Substitutions in a minibinder against nitrogen regulation protein C

The target was nitrogen regulation protein C from Marinilabiliaceae.

Target sequence: MVRILVAEPSYLVRKGLSTILHELKAVTKIEETQNLDELHELLQSSAPHILLINTTISSLVGADALIKKCAPDARVISIFNSPLPDDGNETTLSVFDSKPILLNKLRSQVKAVQHNVTQQDNSEELSEREKDVLQKVALGKTNKEVANELFISTHTVISHRKNITRKLGIKTVSGLTVYAILNKLIQLEDIS

Starting binder: SPSEYGEPETDESVFDPTMYTIMLYRKNGGNPFYRRLTKYVFARWGKYLSPENREKVRRMIAAM

Predicted complex (target, then binder):
Amino acid sequence: MVRILVAEPSYLVRKGLSTILHELKAVTKIEETQNLDELHELLQSSAPHILLINTTISSLVGADALIKKCAPDARVISIFNSPLPDDGNETTLSVFDSKPILLNKLRSQVKAVQHNVTQQDNSEELSEREKDVLQKVALGKTNKEVANELFISTHTVISHRKNITRKLGIKTVSGLTVYAILNKLIQLEDIS
Amino acid sequence: SPSEYGEPETDESVFDPTMYTIMLYRKNGGNPFYRRLTKYVFARWGKYLSPENREKVRRMIAAM
């Protein structure tokens, strides 16, 4: 009962991976997407155990934050577009890997996930207070304004912002605002 | 000292999310929502872009 999502722009690579993944008996669902937007939309309704993602997609701005926010419990496996040294790293694949190597790595990852099929409710989701801080920051409030409106110190606001940065991988107001709008924490129409 | 928006913005901290919204615009068939989002980000934080990156984004927005 392992759910896998493949984020890969190459049709041929997706087809090859799908064929190999269907050989794995524990895999019950395989979803495919070819870009970051489709990945975002798919993750709104899916909770994959394993995310196979090509570095072409994962290197895009906002991809890391999106994965941390929408699939915090997913085991991330990177697909590289060039040959990799055989260093025993099981969280990386190359499009040049042989079928036996791909099968060995994917079986190992599926087995590890099966062992940890216990419910993980400790996601890297934002707390209620962190959401309150993020909303106000995205609306253009300073740390002092946020502190005053939430009845907390500016040091506490900064601490919450550090946690938001750690959980989302986004360090600045511009990135946080885009994140907040795309995730419907605020509306674009509400920003003046 | 703290800015109006907290953490300091840099060329890269504005350029990357701006390019991401442009990518979303292109991949969603030119959906007007992403055009508005890109223009908002550029209007609000475009001053932190290097002259080179500001011109790149301006040209991309003009092509939307």
């Amino acid at each position: 009962m392992v759910r896998i999502l493949v984020a890969e722009p190459s049709y041929l690579v997706r087809k090859g991976l799908s064929t190999i993944l269907h050989e794995l008996k524990a895999v019950t669902k395989i979803e495919e997407t070819q870009n970051l937007d489709e990945l975002h939309e798919l993750l709104q309704s899916s909770a994959p155990h394993i995310l196979l993602i090509n570095t072409t997609i994962s290197s895009l701005v906002g991809a890391d934050a999106l994965i941390k926010k929408c699939a915090p419990d997913a085991r991330v496996i990177s697909i590289f577009n060039s040959p990799l040294p055989d260093d025993g790293n099981e969280t990386t694949l190359s499009v040049f890997d042989s079928k036996p190597i791909l099968l060995n790595k994917l079986r190992s990852q599926v087995k590890a996930v099966q062992h940890n099929v216990t419910q993980q409710d400790n996601s890297e989701e934002l707390s209620e207070r962190e959401k309150d801080v993020l909303q106000k920051v995205a609306l253009g409030k300073t740390n002092k304004e946020v502190a005053n409106e939430l009845f907390i110190s500016t040091h506490t606001v900064i601490s919450h912002r550090k946690n938001i940065t750690r959980k989302l991988g986004i360090k600045t107001v511009s990135g946080l605002t885009v994140y907040a709008i795309l995730n419907k924490l605020i509306q674009l129409e509400d920003i003046s | 000292s703290p800015s109006e928006y907290g953490e300091p913005e840099t060329d890269e901290s504005v350029f990357d999310p701006t390019m991401y919204t442009i990518m979303l615009y292109r991949k969603n068939g030119g959906n007007p929502f992403y055009r508005r989002l890109t223009k908002y980000v550029f209007a609000r934080w475009g001053k932190y872009l290097s002259p080179e990156n500001r011109e790149k984004v301006r040209r991309m927005i003009a092509a939307m």

All structures and effects described here came from computation, and none was measured experimentally.

The first round changed the binder's proline 17 to threonine, and predicted affinity rose. Pro17, in the first helix, had rested against the target's Gly175 and Val178. Thr17 instead packed on the target's Ser174 and hydrogen-bonded to it, which a proline side chain cannot do. That bond plausibly helped, although the pose also shifted, bringing the binder's Tyr20 onto the target's Val178 and its Tyr40 onto Ile181. This design became the running best.

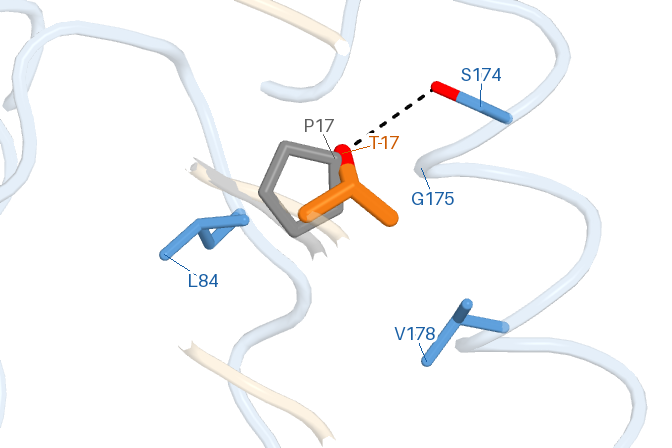
Proline 17 to threonine near the target's Ser174, Gly175 and Val178, with the old side chain gray, the new one orange and target residues blue. Only one of the repeated predictions is pictured each time, with dashes for its possible hydrogen bonds; the text follows the consensus of the predictions, so the two can differ.

The second round changed tyrosine 25 to tryptophan and tryptophan 45 to phenylalanine, leaving predicted affinity about level. Neither residue at 25 touched the target steadily. Phe45, in the second helix, covered the target's Val173, Ser174 and Thr177 as tryptophan had. The binder's Arg44 gained a hydrogen bond to Thr177, while its Arg36 lost a salt bridge to the target's Glu189. Neither substitution was kept.

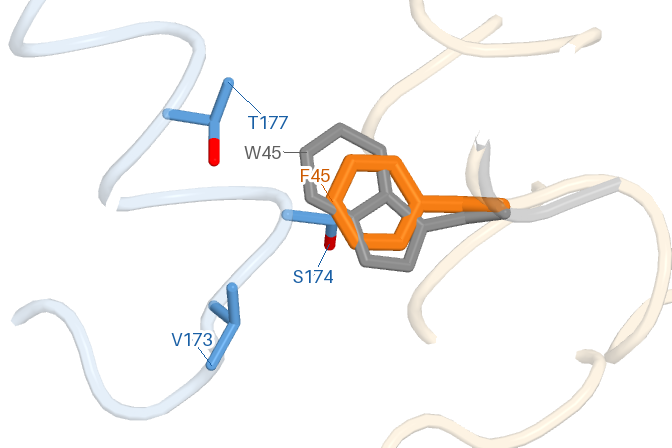
Tryptophan 45 to phenylalanine beside the target's Val173, Ser174 and Thr177.

With arginine 26 to alanine, lysine 27 to tyrosine and phenylalanine 33 to glutamine, predicted affinity fell. Positions 26 and 27 made no lasting target contact. Phe33, in the second helix, had packed on the target's Ile181 and Leu188, whereas Gln33 only grazed Leu188 and Glu189, and the pose moved. A polar amide facing this hydrophobic patch was the likeliest cause.

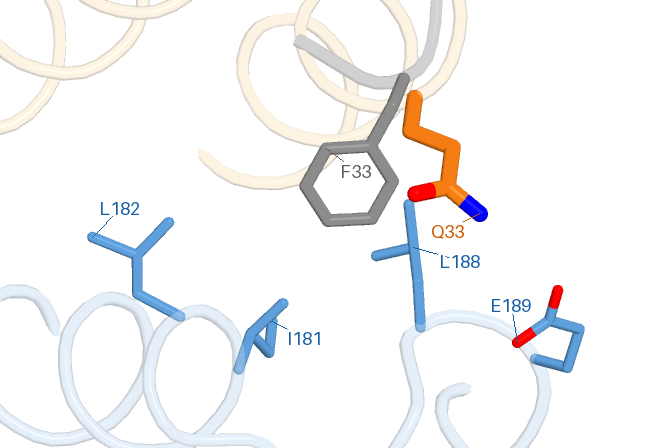
Phenylalanine 33 to glutamine near the target's Ile181, Leu188 and Glu189.

Changing tyrosine 34 to arginine also lowered predicted affinity. Both side chains merely brushed the target's Leu182. The binder's Arg36 lost its salt bridge to the target's Glu189, but its Glu4 gained one with Arg161, so the contacts offered no clear explanation.

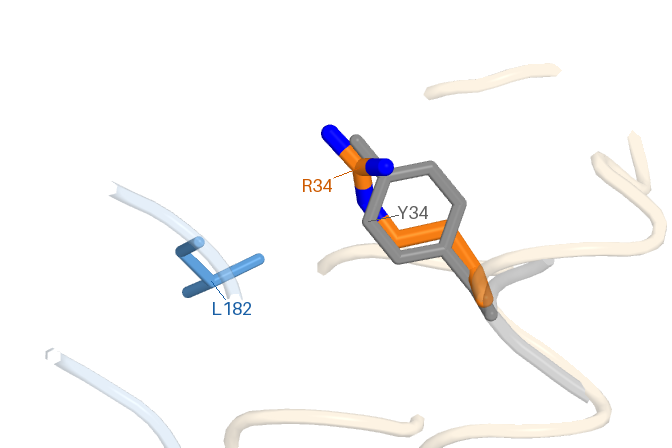
Tyrosine 34 to arginine beside the target's Leu182.

The fifth round paired tyrosine 20 to methionine with tryptophan 45 to phenylalanine, and predicted affinity held steady. Met20 barely reached the target's Val178, where tyrosine had packed, and the binder's Thr17 lost its hydrogen bond to Ser174. Phe45 preserved the old packing, and the binder's Arg44 again bonded to the target's Thr177. Gains and losses may have cancelled, and the running best stood.

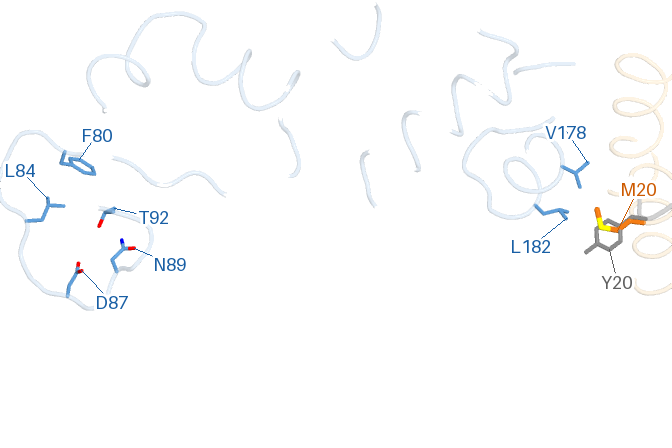
Tyrosine 20 to methionine near the target's Val178 and Leu182.

Substituting glutamate 7 to threonine and glutamate 9 to valine sent predicted affinity sharply down, with no reliable pose remaining. Both lay in the binder's opening loop. Glu7 had formed a salt bridge and a backbone hydrogen bond with the target's Lys171. Glu9 had hydrogen-bonded to the target's Ser174 and to the backbone of Val173 and Ser174. Carboxylates suit such backbone amides at the start of a helix, and valine has no equivalent acceptor, though either substitution could have contributed.

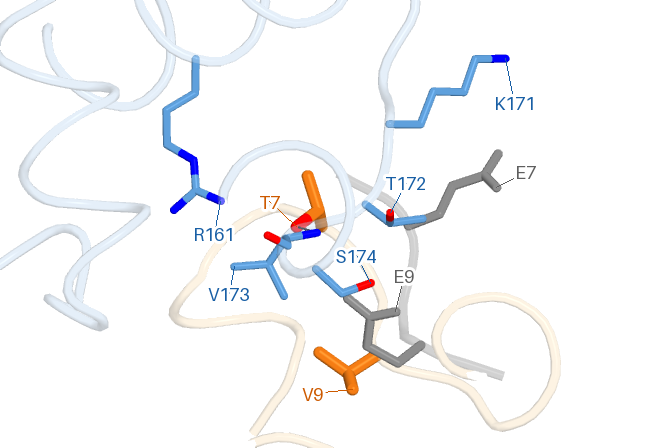
Glutamate 7 to threonine and glutamate 9 to valine near the target's Lys171, Thr172, Val173 and Ser174.

The seventh round changed only tyrosine 5 to glutamine, and predicted affinity fell. The backbone hydrogen bond to the target's Arg161 survived, but the ring's packing on Ile158 and Arg161 was gone. This loop position therefore seemed to benefit from a broad aromatic surface.

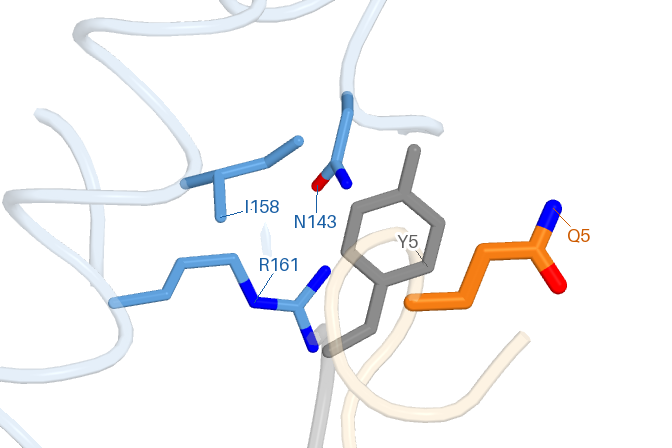
Tyrosine 5 to glutamine near the target's Asn143, Ile158 and Arg161.

Next came glutamate 4 to lysine, glutamate 9 to threonine and arginine 44 to tyrosine, and predicted affinity fell steeply. The complex could not be modelled with confidence. Previously, Glu4 had packed on the target's Ile158, Glu9 had held Val173 and Ser174, and Arg44 had hydrogen-bonded to the backbone of Ala138. With both ends of the interface altered, the cause could not be assigned.

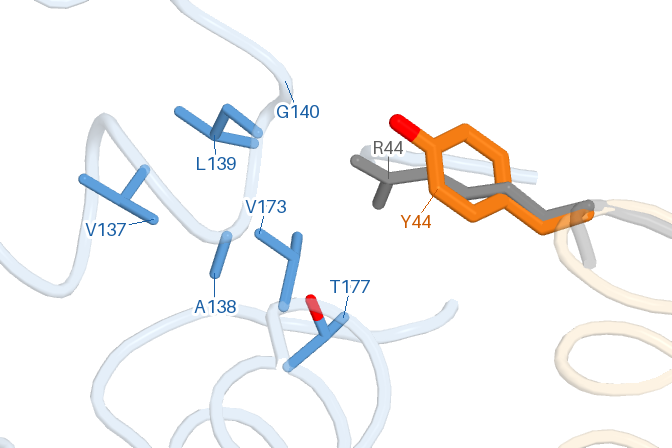
Arginine 44 to tyrosine near the target's Ala138, Val173 and Thr177.

Combining tyrosine 5 to glutamine, arginine 26 to lysine and phenylalanine 33 to valine brought a large fall in predicted affinity. No dependable pose emerged. Arg26 had lacked steady target contact, and Gln5 had already proved costly alone. Valine, though hydrophobic, was perhaps too short to replace Phe33 against the target's Ile181 and Leu188.

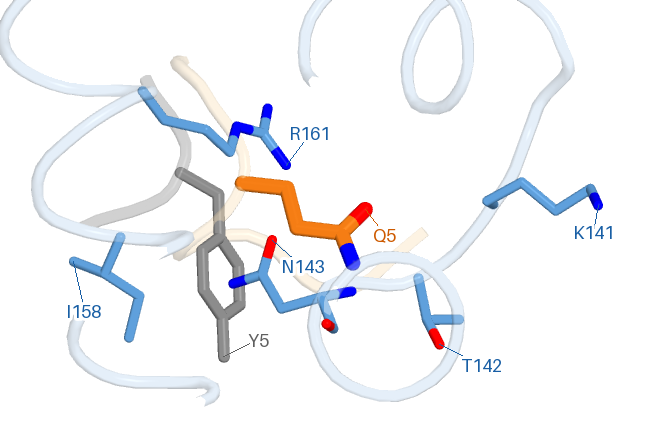
Tyrosine 5 to glutamine near the target's Thr142, Ile158 and Arg161.

The tenth round changed proline 8 to alanine, glutamate 9 to proline and arginine 36 to lysine, and predicted affinity dropped heavily. The binder's placement became uncertain. Pro8 had scarcely touched the target's Thr172, and lysine could in principle have kept Arg36's salt bridge to Glu189. Suspicion thus fell mainly on Pro9, which lacked glutamate's hydrogen-bonding side chain and would constrain the loop.

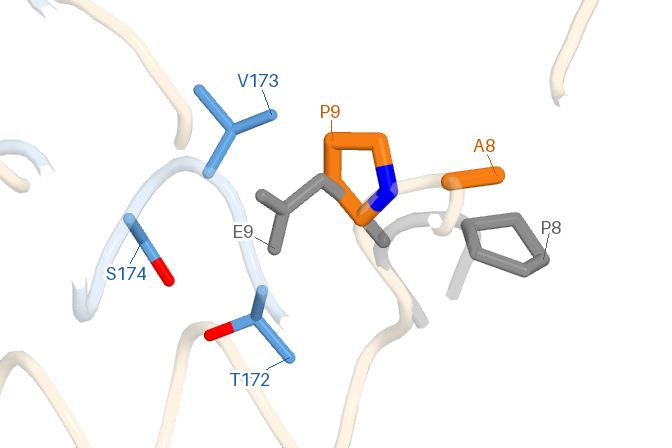
Proline 8 to alanine and glutamate 9 to proline near the target's Thr172, Val173 and Ser174.

With tyrosine 20 to methionine, arginine 26 to glutamate and lysine 56 to leucine, predicted affinity rose. Met20 packed on the target's Val178, as tyrosine had, while positions 26 and 56, the latter in the third helix, made no steady target contact. The pose shifted and the binder's Arg36 lost its salt bridge to the target's Glu189. These contacts did not explain the gain. All three substitutions entered the running best.

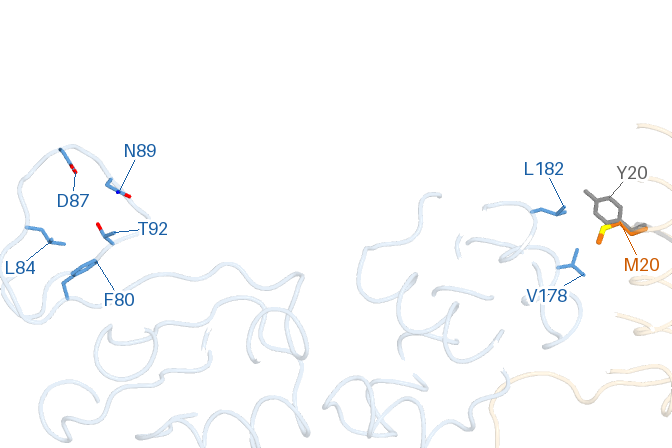
Tyrosine 20 to methionine near the target's Val178 and Leu182.

The twelfth round changed tyrosine 5 to glutamine, glutamate 7 to threonine and leucine 37 to glutamate, and predicted affinity plunged. No trustworthy pose was found. Leu37, in the second helix, had nestled among the target's Val178, Ile181, Leu182 and Leu188, where burying a charge would probably be costly. The loop also gave up the ring of Tyr5 and the charge that paired Glu7 with the target's Lys171.

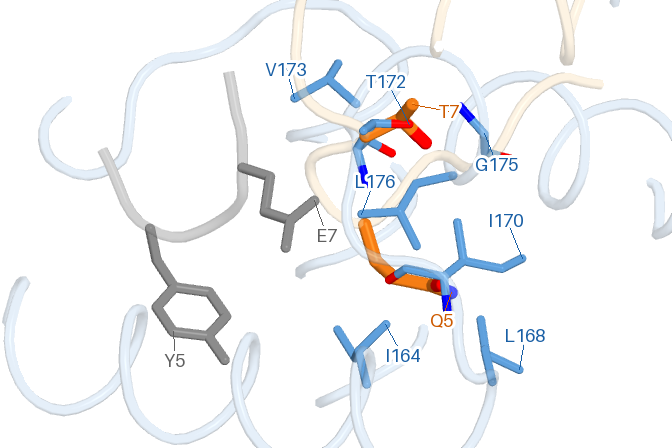
Tyrosine 5 to glutamine and glutamate 7 to threonine, shown with the target's Ile164, Leu168, Ile170 and Thr172.

Changing glutamate 4 to asparagine, glutamate 7 to asparagine and glutamate 9 to threonine lowered predicted affinity. Asn4 lost the salt bridge to the target's Arg161 and the hydrogen bond to Asn143. Asn7 kept its backbone bond and packing with the target's Lys171 but lost the salt bridge, and Thr9 made no steady contact. Shorter, neutral side chains appeared unable to stand in for this set of acids.

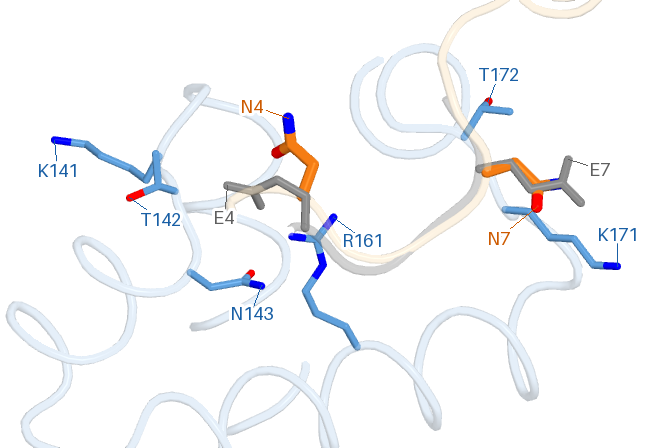
Glutamate 4 to asparagine and glutamate 7 to asparagine near the target's Asn143, Arg161 and Lys171.

Predicted affinity likewise fell with glycine 6 to serine and glutamate 9 to methionine. Ser6 gained a hydrogen bond to the target's Arg161, while the binder's Tyr5 lost its backbone bond there. Met9 still packed on the target's Ser174 but formed none of glutamate's hydrogen bonds, suggesting that length without a carboxylate was insufficient.

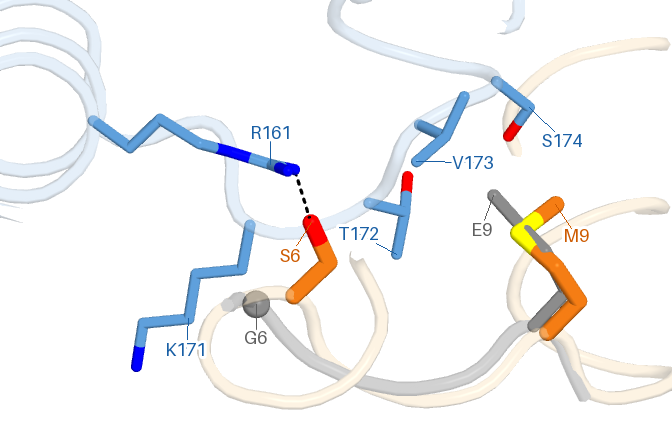
Glycine 6 to serine and glutamate 9 to methionine near the target's Arg161, Val173 and Ser174.

The fifteenth round changed leucine 24 to tyrosine, and predicted affinity fell. Both side chains packed on the target's Leu182 from the first helix, so the contacts left the result unexplained. The larger, more polar ring may have fitted less comfortably.

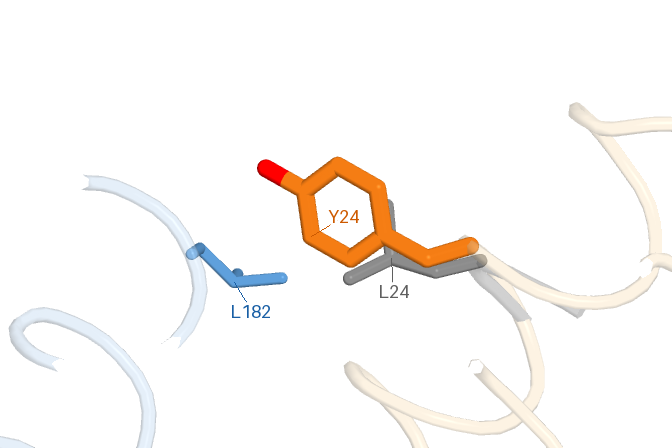
Leucine 24 to tyrosine beside the target's Leu182.

Pairing tryptophan 45 to phenylalanine with valine 57 to leucine raised predicted affinity. Phe45 retained the packing on the target's Val173, Ser174 and Thr177, and the binder's Arg44 once more gained its hydrogen bond to Thr177. Position 57, in the third helix, had no steady target contact. Since earlier combinations containing Phe45 had been neutral, it could not take sole credit. Both substitutions joined the running best.

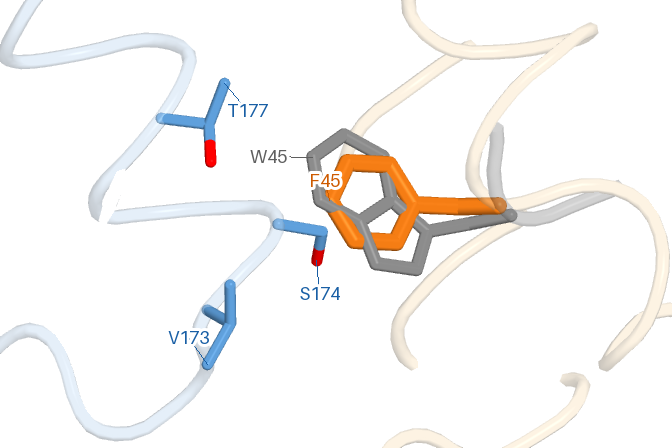
Tryptophan 45 to phenylalanine beside the target's Val173, Ser174 and Thr177.

The seventeenth round returned methionine 20 to tyrosine and phenylalanine 45 to tryptophan, and predicted affinity fell. Both positions kept their packing partners, but the binder's Arg44 lost its bond to the target's Thr177. That bond had accompanied Phe45 throughout, so the smaller ring may have left room for it, although the two reversals were not separated.

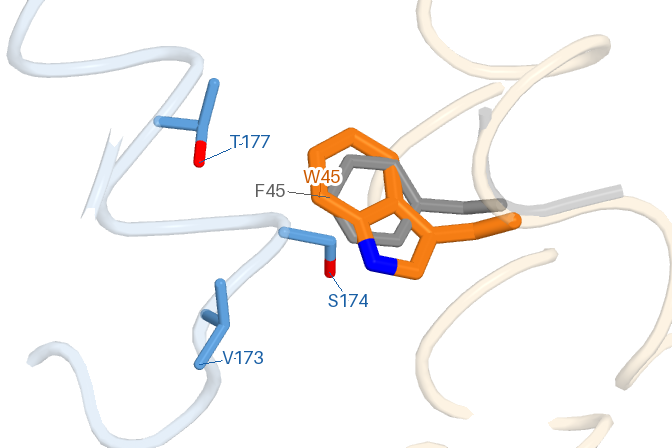
Phenylalanine 45 to tryptophan beside the target's Val173, Ser174 and Thr177.

The best design overall came from the sixteenth round and carried Thr17, Met20, Glu26, Phe45, Leu56 and Leu57. Its interface was modelled confidently, and its predicted affinity was far above the starting binder's.

Final binder: SPSEYGEPETDESVFDTTMMTIMLYEKNGGNPFYRRLTKYVFARFGKYLSPENRELLRRMIAAM

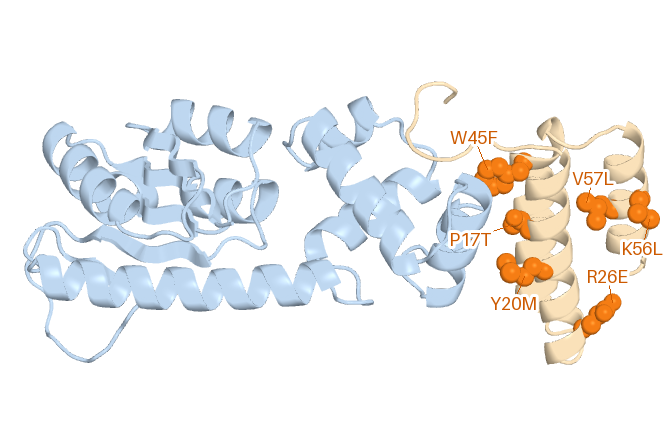
The final complex, with the target pale blue, the binder pale orange and side chains differing from the start as orange spheres.

For this target, the predictions favored an acidic loop alongside hydrophobic helices. In the binder's loop they favored Glu7 against the target's Lys171, an aromatic Tyr5 against Arg161, and Glu9 bonding to Val173 and Ser174. Every variant lacking Glu9 fared worse, though none changed it alone. On the helices they favored a small hydrogen-bonding threonine at 17 facing the target's Ser174, and nonpolar side chains at 20, 24, 33 and 37 along Val178, Ile181, Leu182 and Leu188, with Tyr40 extending that cover. Phenylalanine at 45, together with Arg44 bonding to the target's Ala138 and Thr177, completed the preferred interface. The predictions argued against removing the loop's acids or its tyrosine, placing polar or charged groups on the hydrophobic patch, and putting tyrosine at 24 or arginine at 34.